The target is a HAMP domain-containing sensor histidine kinase from Eubacteriales.

Target sequence: MVLEMLDLSRLEAGKVKLSRDEFSLADLTKAIFEKLQMAAEAKELQISYEFPEQSTIVADENRIAQVVENFATNAVKYTPAGGSVTVRIQNNRGKTTFSIENDSDPLSDEALAKVWDTFYRVDESRSGGGTGLGLAIAKNIVELHGGKCSVRNTKTGVEFGFSL

Starting binder sequence: SPAHMTEEEREDFALLLDLGQRLFRDRHYEPLGQLLDYMEREYTVIDPDLKRRFRALRRAYDRRMQ

Folding the sequences together gives this model.
Amino acid sequence: MVLEMLDLSRLEAGKVKLSRDEFSLADLTKAIFEKLQMAAEAKELQISYEFPEQSTIVADENRIAQVVENFATNAVKYTPAGGSVTVRIQNNRGKTTFSIENDSDPLSDEALAKVWDTFYRVDESRSGGGTGLGLAIAKNIVELHGGKCSVRNTKTGVEFGFSL
Amino acid sequence: SPAHMTEEEREDFALLLDLGQRLFRDRHYEPLGQLLDYMEREYTVIDPDLKRRFRALRRAYDRRMQ
């Protein structure tokens, strides 16, 4: 927790310099879900990927990995046993959109407004867990790249994403 | 603990103090207590201004927890 607090403080203070390079967002994402494979298998999650043929972006790979990991760990944690997780990458007019949609109960309007806030914990009302820092860190990394994070309720659950 | 702070450690300590003040204002006392304990354990503060800021925050936290 305190090491994440320090990372967040450095991000918010503008003390982090991005190391931008080309990398495959799809390859990065698959590597992260491979690390989560045991947890996903224990819950019998159905994970599907909707990736374009080309997913190369210019960004800080280590920092984008933090963002993807924060969204992926949330998806694995909050999807009920046997539920579905869908990971999407889209390229539209030079803009890359990444999203993870998972089966879950919808978020309240309050949660939708506050989920990016430091120490906000939706799961206090549903189940235990989380430090409440991961989504705030992810938002700061994406905004440092000049992008935007998003969250919305879907027909079957919740979608977290970013655009660059 | 180190006999002196590096410049990086001094900058990190100042950032953690700024965060601690926000946690106090926003009433996040459990993570603030963990932060203060970490800072006191992991740093040897030579800078008089940082020392004063930390002591003030620690005292404010201790009063609130009474």

All structures and binding effects described here are computed and would need to be confirmed by experiment.

## Round 1: L15D, H28W and Y38K

When L15D, H28W and Y38K are introduced into the starting binder, our first baseline, predicted binding is weakened. Originally, binder Leu15 lies against target Ser9 and Arg10, His28 against target Phe119, and Tyr38 against target Val2. The variant cannot be placed reliably on the target. Putting charges at two packing positions may be costly, but the three effects cannot be separated.

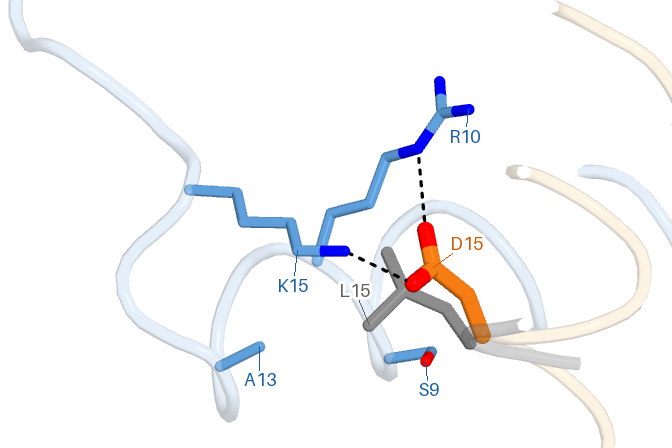
L15D beside target Ser9, Arg10, Ala13 and Lys15, with the old side chain in gray, the new one in orange and target residues in blue. Throughout, dashed lines are the polar contacts of just the one model drawn; some don't hold up in repeat predictions, and the text doesn't count them.

## Round 2: D26R

As for D26R, the binder is predicted to bind about as well as before. Neither aspartate nor arginine at this position in helix 1 makes a lasting target contact, which probably explains why reversing the charge matters little. The baseline is unchanged.

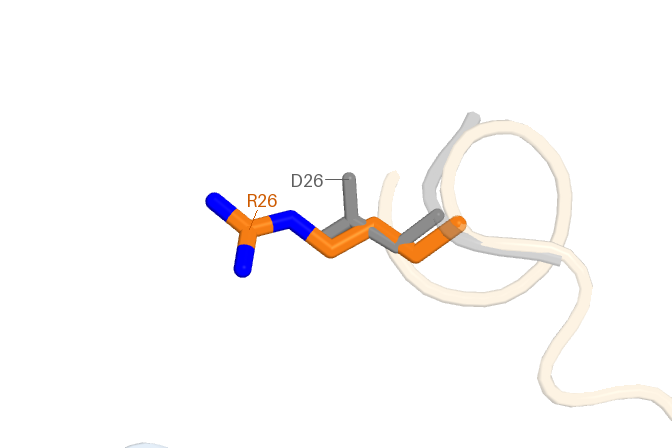
D26R, with no target residue close enough to be drawn.

## Round 3: L23F and H28W

The pair L23F and H28W appears detrimental to predicted binding. Binder Leu23, in helix 1, and His28, in the following loop, both touch target Phe119. With both enlarged, no dependable binding mode emerges. The larger rings may crowd the target's phenylalanine, though either substitution could be responsible.

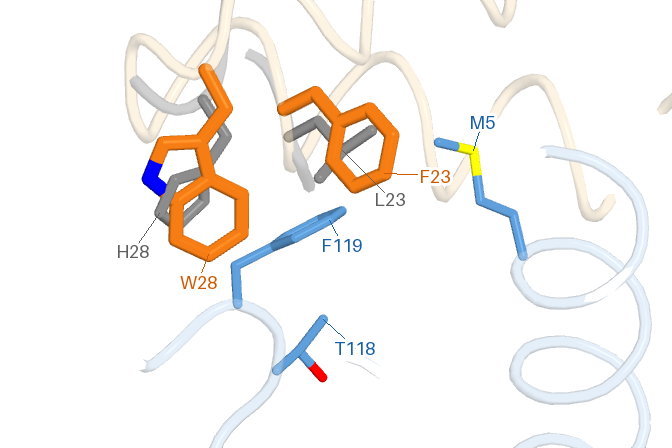
H28W and L23F near target Met5, Thr118 and Phe119.

## Round 4: L15Y, L23V and H28Y

The binder bearing L15Y, L23V and H28Y is predicted to engage the target far less tightly than the baseline does. The substitutions alter both the contact with target Ser9 and Arg10 and the cluster around target Phe119. The modelled complex becomes too uncertain to single out a cause.

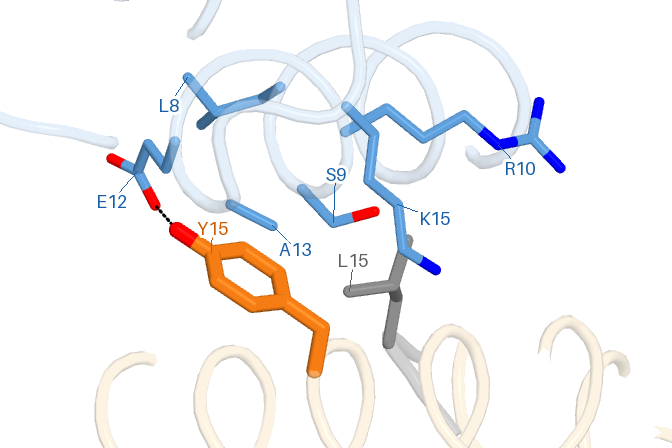
L15Y among target Leu8, Ser9, Arg10, Glu12, Ala13 and Lys15.

## Round 5: D12Y

Consider D12Y. Relative to the baseline, predicted affinity is sharply lowered. Binder Asp12, in helix 1, rests on target Leu6 and forms a salt bridge with target Arg10. Tyrosine removes the negative charge and adds bulk, and the binder no longer finds a well-defined position. The charge pair is probably an important anchor.

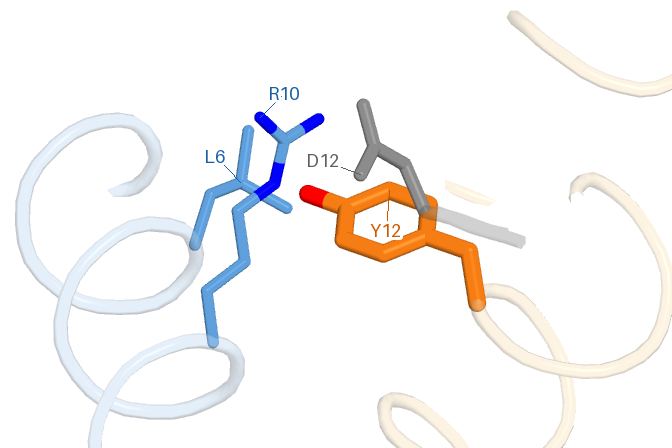
D12Y next to target Leu6 and Arg10.

## Round 6: L23A

L23A is a predicted gain for binding. Alanine still touches target Phe119, as leucine did, while binder Leu19 now reaches that ring too and binder Leu16 adds a contact with target Met5. Trimming one side chain seems to let its neighbours settle against the target, and alanine suits a helix well. This variant becomes the baseline.

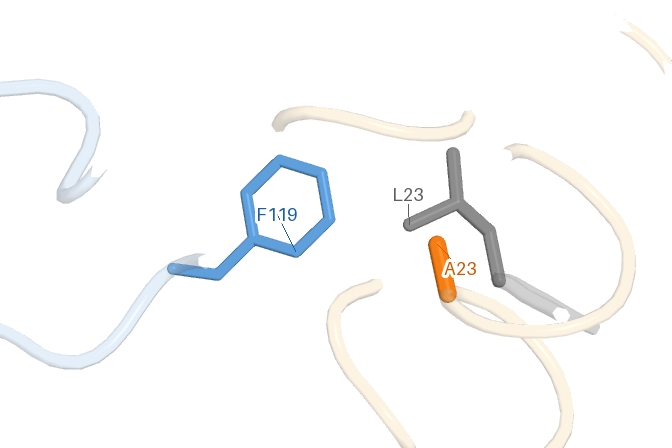
L23A beside target Phe119.

## Round 7: A23I and H28P

When A23I and H28P are introduced, predicted binding is greatly weakened. Both new residues still touch target Phe119, but binder Leu19 loses its contact with the ring. Isoleucine may take back the room that alanine freed, and proline may constrain the loop unfavourably. Ala23 and His28 stay.

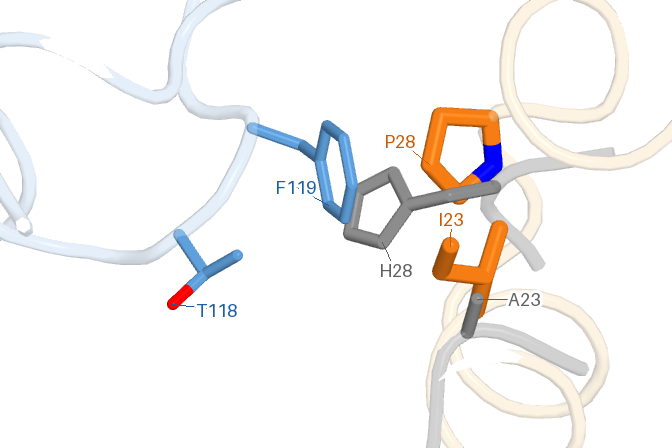
H28P and A23I near target Thr118 and Phe119.

## Round 8: L16M

As for L16M, the binder ends up with weaker predicted binding. Binder Leu16, in helix 1, spans target Met5 and Leu6, whereas methionine keeps only Leu6. Both side chains are hydrophobic, so the branched shape of leucine probably fills this site better than a flexible, unbranched chain.

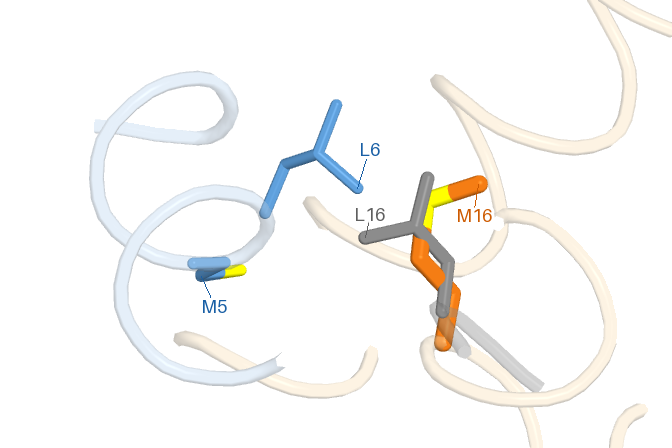
L16M beside target Met5 and Leu6.

## Round 9: L19N and E30F

Together, L19N and E30F appear highly detrimental to predicted binding. Binder Leu19 sits against target Met5 and Phe119, while Glu30, in helix 2, only grazes target Arg121. The variant has no reliable modelled placement. A polar amide between two hydrophobic residues is the likelier problem, although E30F may contribute.

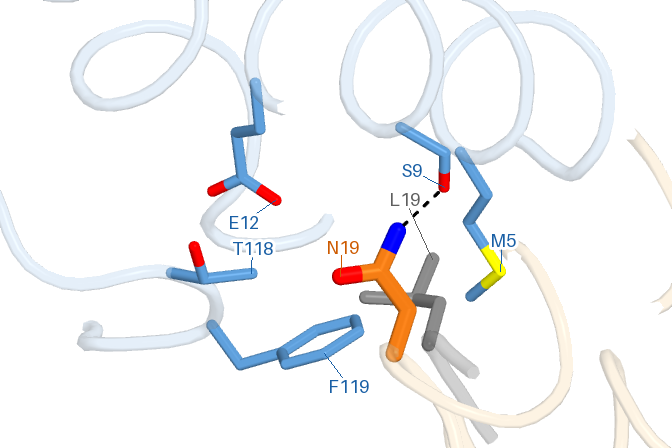
L19N among target Met5, Ser9, Glu12, Thr118 and Phe119.

## Round 10: L15M and Y38F

The binder bearing L15M and Y38F is expected to engage the target less tightly than the baseline does. Met15 keeps leucine's contacts with target Ser9, Arg10 and Ala13 and also reaches target Lys15. Phe38, in helix 2, meets target Val2 just as tyrosine did. The contacts do not explain the decline, and the baseline stands.

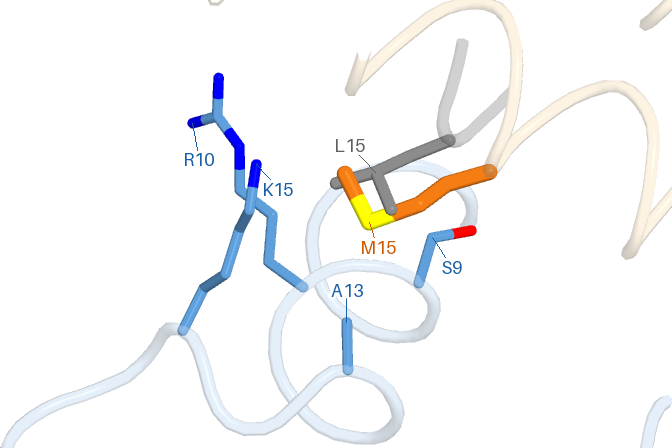
L15M near target Ser9, Arg10, Ala13 and Lys15.

## Round 11: D26R with Ala23 in place

Consider D26R again, now in the Ala23 baseline. Predicted affinity is lowered. Aspartate had no steady partner, and arginine merely brushes target Thr118, while the distant salt bridge between binder Glu8 and target Arg10 disappears. The cause is unclear, but comparison with round 2 suggests that a substitution's effect depends on the surrounding sequence.

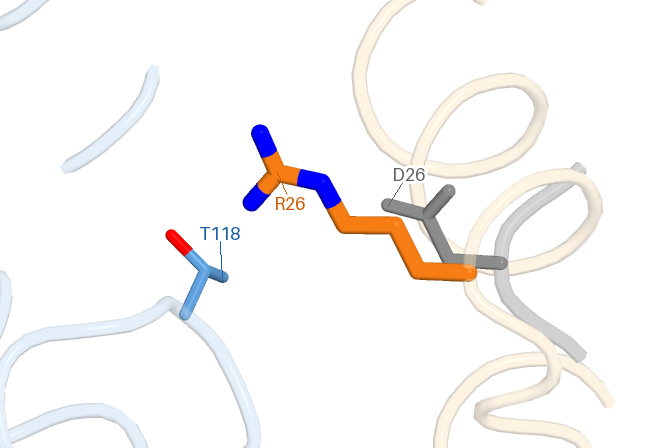
D26R near target Thr118.

## Round 12: L15E and R22L

Combining L15E with R22L is a large predicted loss for binding. The first puts a charge where leucine lay against target Ser9, Arg10 and Ala13. The second removes the salt bridge from binder Arg22, in helix 1, to target Glu12. Either could account for the lack of a well-defined complex.

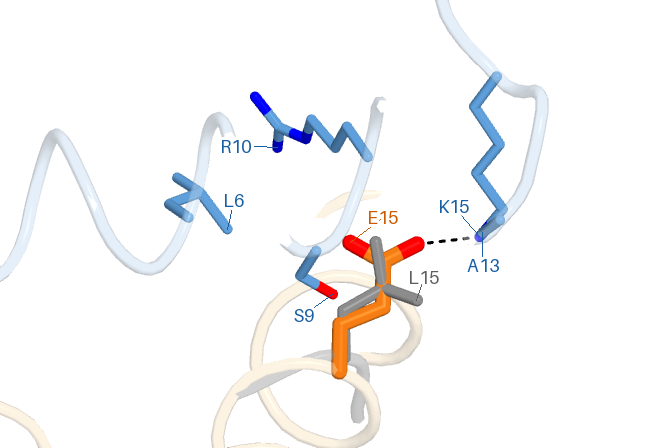
L15E among target Leu6, Ser9, Arg10, Ala13 and Lys15.

## Round 13: D12I

When D12I is introduced, predicted binding is severely weakened, and the binder's placement becomes uncertain. Isoleucine could in principle cover target Leu6, but it cannot replace aspartate's salt bridge with target Arg10. Two differently shaped, uncharged replacements have now fared poorly, which points to the charge as the feature that matters.

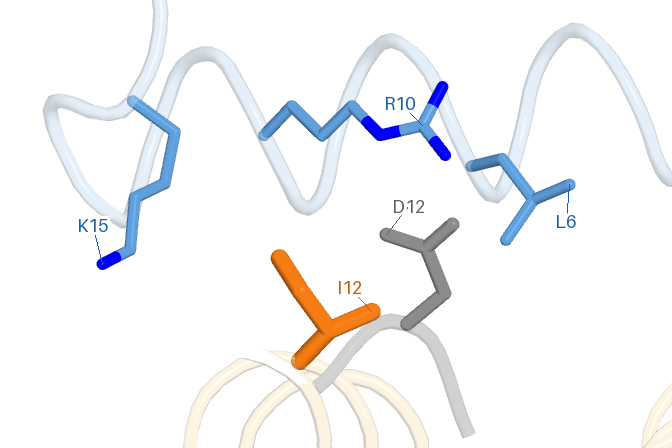
D12I near target Leu6, Arg10 and Lys15.

## Round 14: L19F, D26R and A56R

As for L19F, D26R and A56R together, the binder ends up with stronger predicted binding. Phe19 keeps leucine's contacts with target Met5 and Phe119 and extends to target Leu8 and Thr118, although binder Ala23 loses touch with Phe119. Positions 26 and 56, the latter in helix 3, have no steady target contact before or after. Fuller hydrophobic packing by the ring is a plausible explanation, but L19F is not tested alone. All three substitutions enter the baseline.

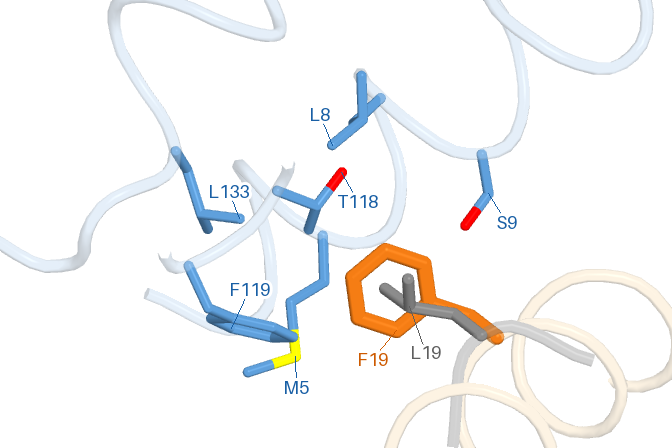
L19F among target Met5, Leu8, Ser9, Thr118, Phe119 and Leu133.

## Round 15: H28S and R53Q

The pair H28S and R53Q appears beneficial to predicted binding. Serine keeps histidine's contact with target Phe119, and position 53, in helix 3, has no steady target contact with either residue.

Elsewhere, binder Leu15 gains target Leu6, Leu16 gains target Val2, and Phe19 exchanges target Leu8 for Leu133. Binder Pro31 leaves target Phe119, and the Glu8 salt bridge to target Arg10 is lost. A smaller loop residue may let helix 1 seat better, though R53Q could also contribute. Both substitutions are carried forward.

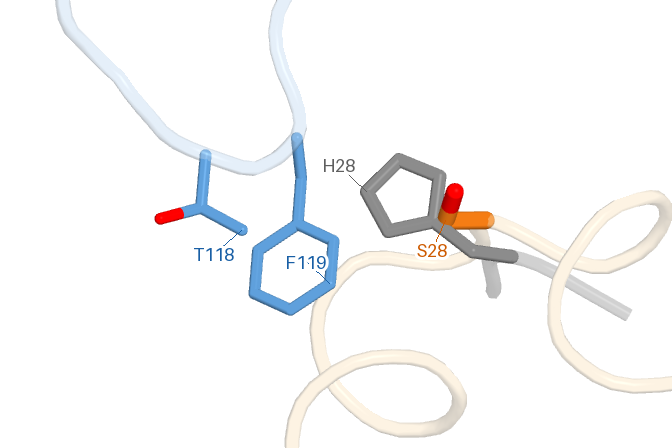
H28S beside target Thr118 and Phe119.

## Round 16: F19H

The binder bearing F19H is predicted to engage the target much less tightly than the baseline does. Phe19 sits among target Met5, Thr118, Phe119 and Leu133, but with histidine no dependable binding mode remains. Histidine is also aromatic, yet its ring is smaller and polar. Like round 9, this suggests that the site needs a hydrophobic occupant.

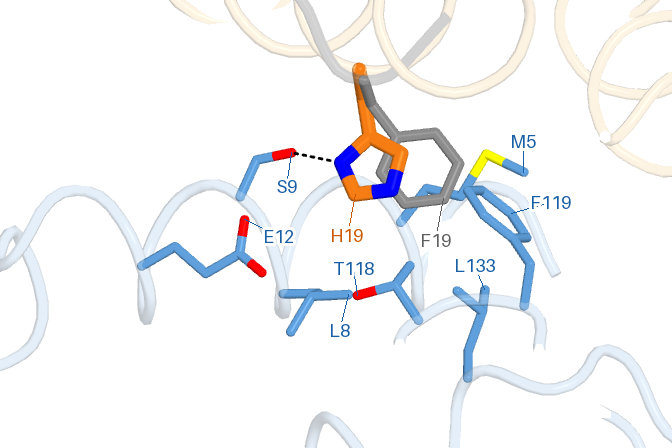
F19H among target Met5, Leu8, Ser9, Glu12, Thr118, Phe119 and Leu133.

## Round 17: E30W and L35T

Consider E30W with L35T. Predicted affinity is greatly lowered. Trp30 reaches target Arg121 and Thr131, where glutamate had no steady partner, and binder Gln34 gains target Met5. However, Leu35 in helix 2 covered target Val2 and Met5, whereas threonine only skims Met5. Binder Leu15 also loses target Leu6, and Leu16 loses target Val2. New contacts at the edge seem unable to offset poorer central packing, though neither substitution is isolated.

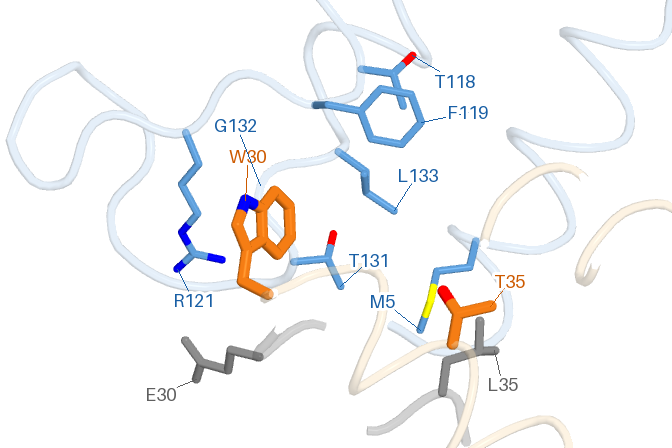
E30W and L35T with target Met5, Thr118, Phe119, Arg121, Thr131, Gly132 and Leu133.

## Round 18: L15A

L15A is a major predicted loss for binding. Leucine covers target Leu6, Ser9 and Arg10, while alanine scarcely reaches Ser9. Binder Asp12 also loses target Leu6, and Leu16 loses target Val2 and Met5. A new salt bridge from Asp12 to target Lys15 does not compensate, nor do contacts from binder Phe19 to target Leu8 and from binder Pro31 to target Met1. Leucine's bulk probably holds helix 1 in position.

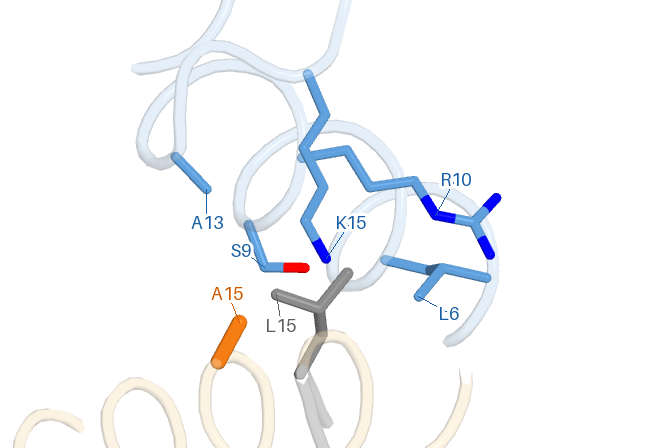
L15A near target Leu6, Ser9, Arg10, Ala13 and Lys15.

## Round 19: Y38E

When Y38E is introduced, predicted binding is weakened. Glutamate keeps tyrosine's contact with target Val2, hydrogen-bonds to that residue's backbone and reaches target Met1, but binder Leu35 loses Val2. The hydrogen bond may not repay the loss of an aromatic cover over a hydrophobic side chain. Tyr38 is retained.

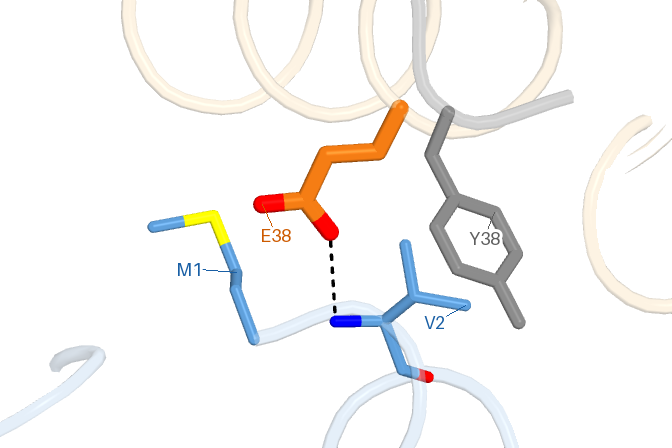
Y38E beside target Met1 and Val2.

## The final design

The best design is the baseline from round 15, which carries L19F, L23A, D26R, H28S, R53Q and A56R. It is predicted to bind far better than the starting binder, with a confidently modelled interface.

Final binder sequence: SPAHMTEEEREDFALLLDFGQRAFRRRSYEPLGQLLDYMEREYTVIDPDLKRQFRRLRRAYDRRMQ

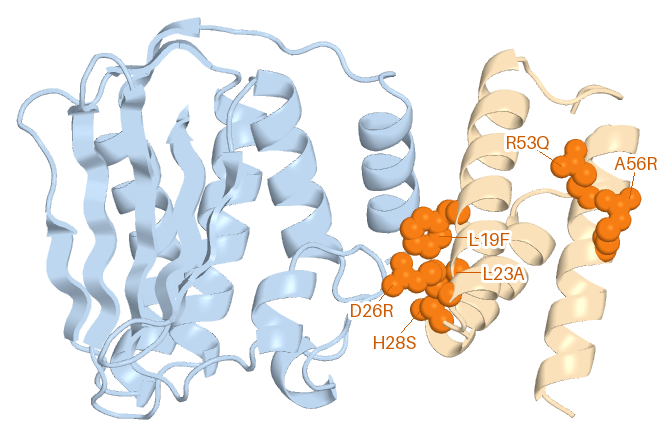
The final complex, with the target in pale blue, the binder in pale orange and side chains that differ from the start as orange spheres.

## What the predictions favor

The predictions favor a hydrophobic core against target Val2, Met5 and Leu6, supplied by binder Leu15, Leu16 and Leu35 and edged by Tyr38, with Gln34 against target Met1. Binder position 19 suits a large nonpolar residue such as phenylalanine, linking target Met5 to Phe119 and Leu133. Beside target Phe119, small residues are preferred: alanine at binder position 23 and, on less direct evidence, serine at 28.

Salt bridges flank this core. Binder Asp12 pairing with target Arg10 has the strongest support, and binder Arg22 pairs with target Glu12. In the final model, binder Arg26 also pairs with target Asp117, although D26R alone never improves predicted binding.

The predictions argue against removing the charge at binder position 12, shrinking Leu15, replacing Leu16 with methionine, placing polar residues at 19 or 35, putting a charge at 15 or 38, and crowding target Phe119 from 23 and 28. Extra contacts at the rim are not expected to make up for looser packing in the core.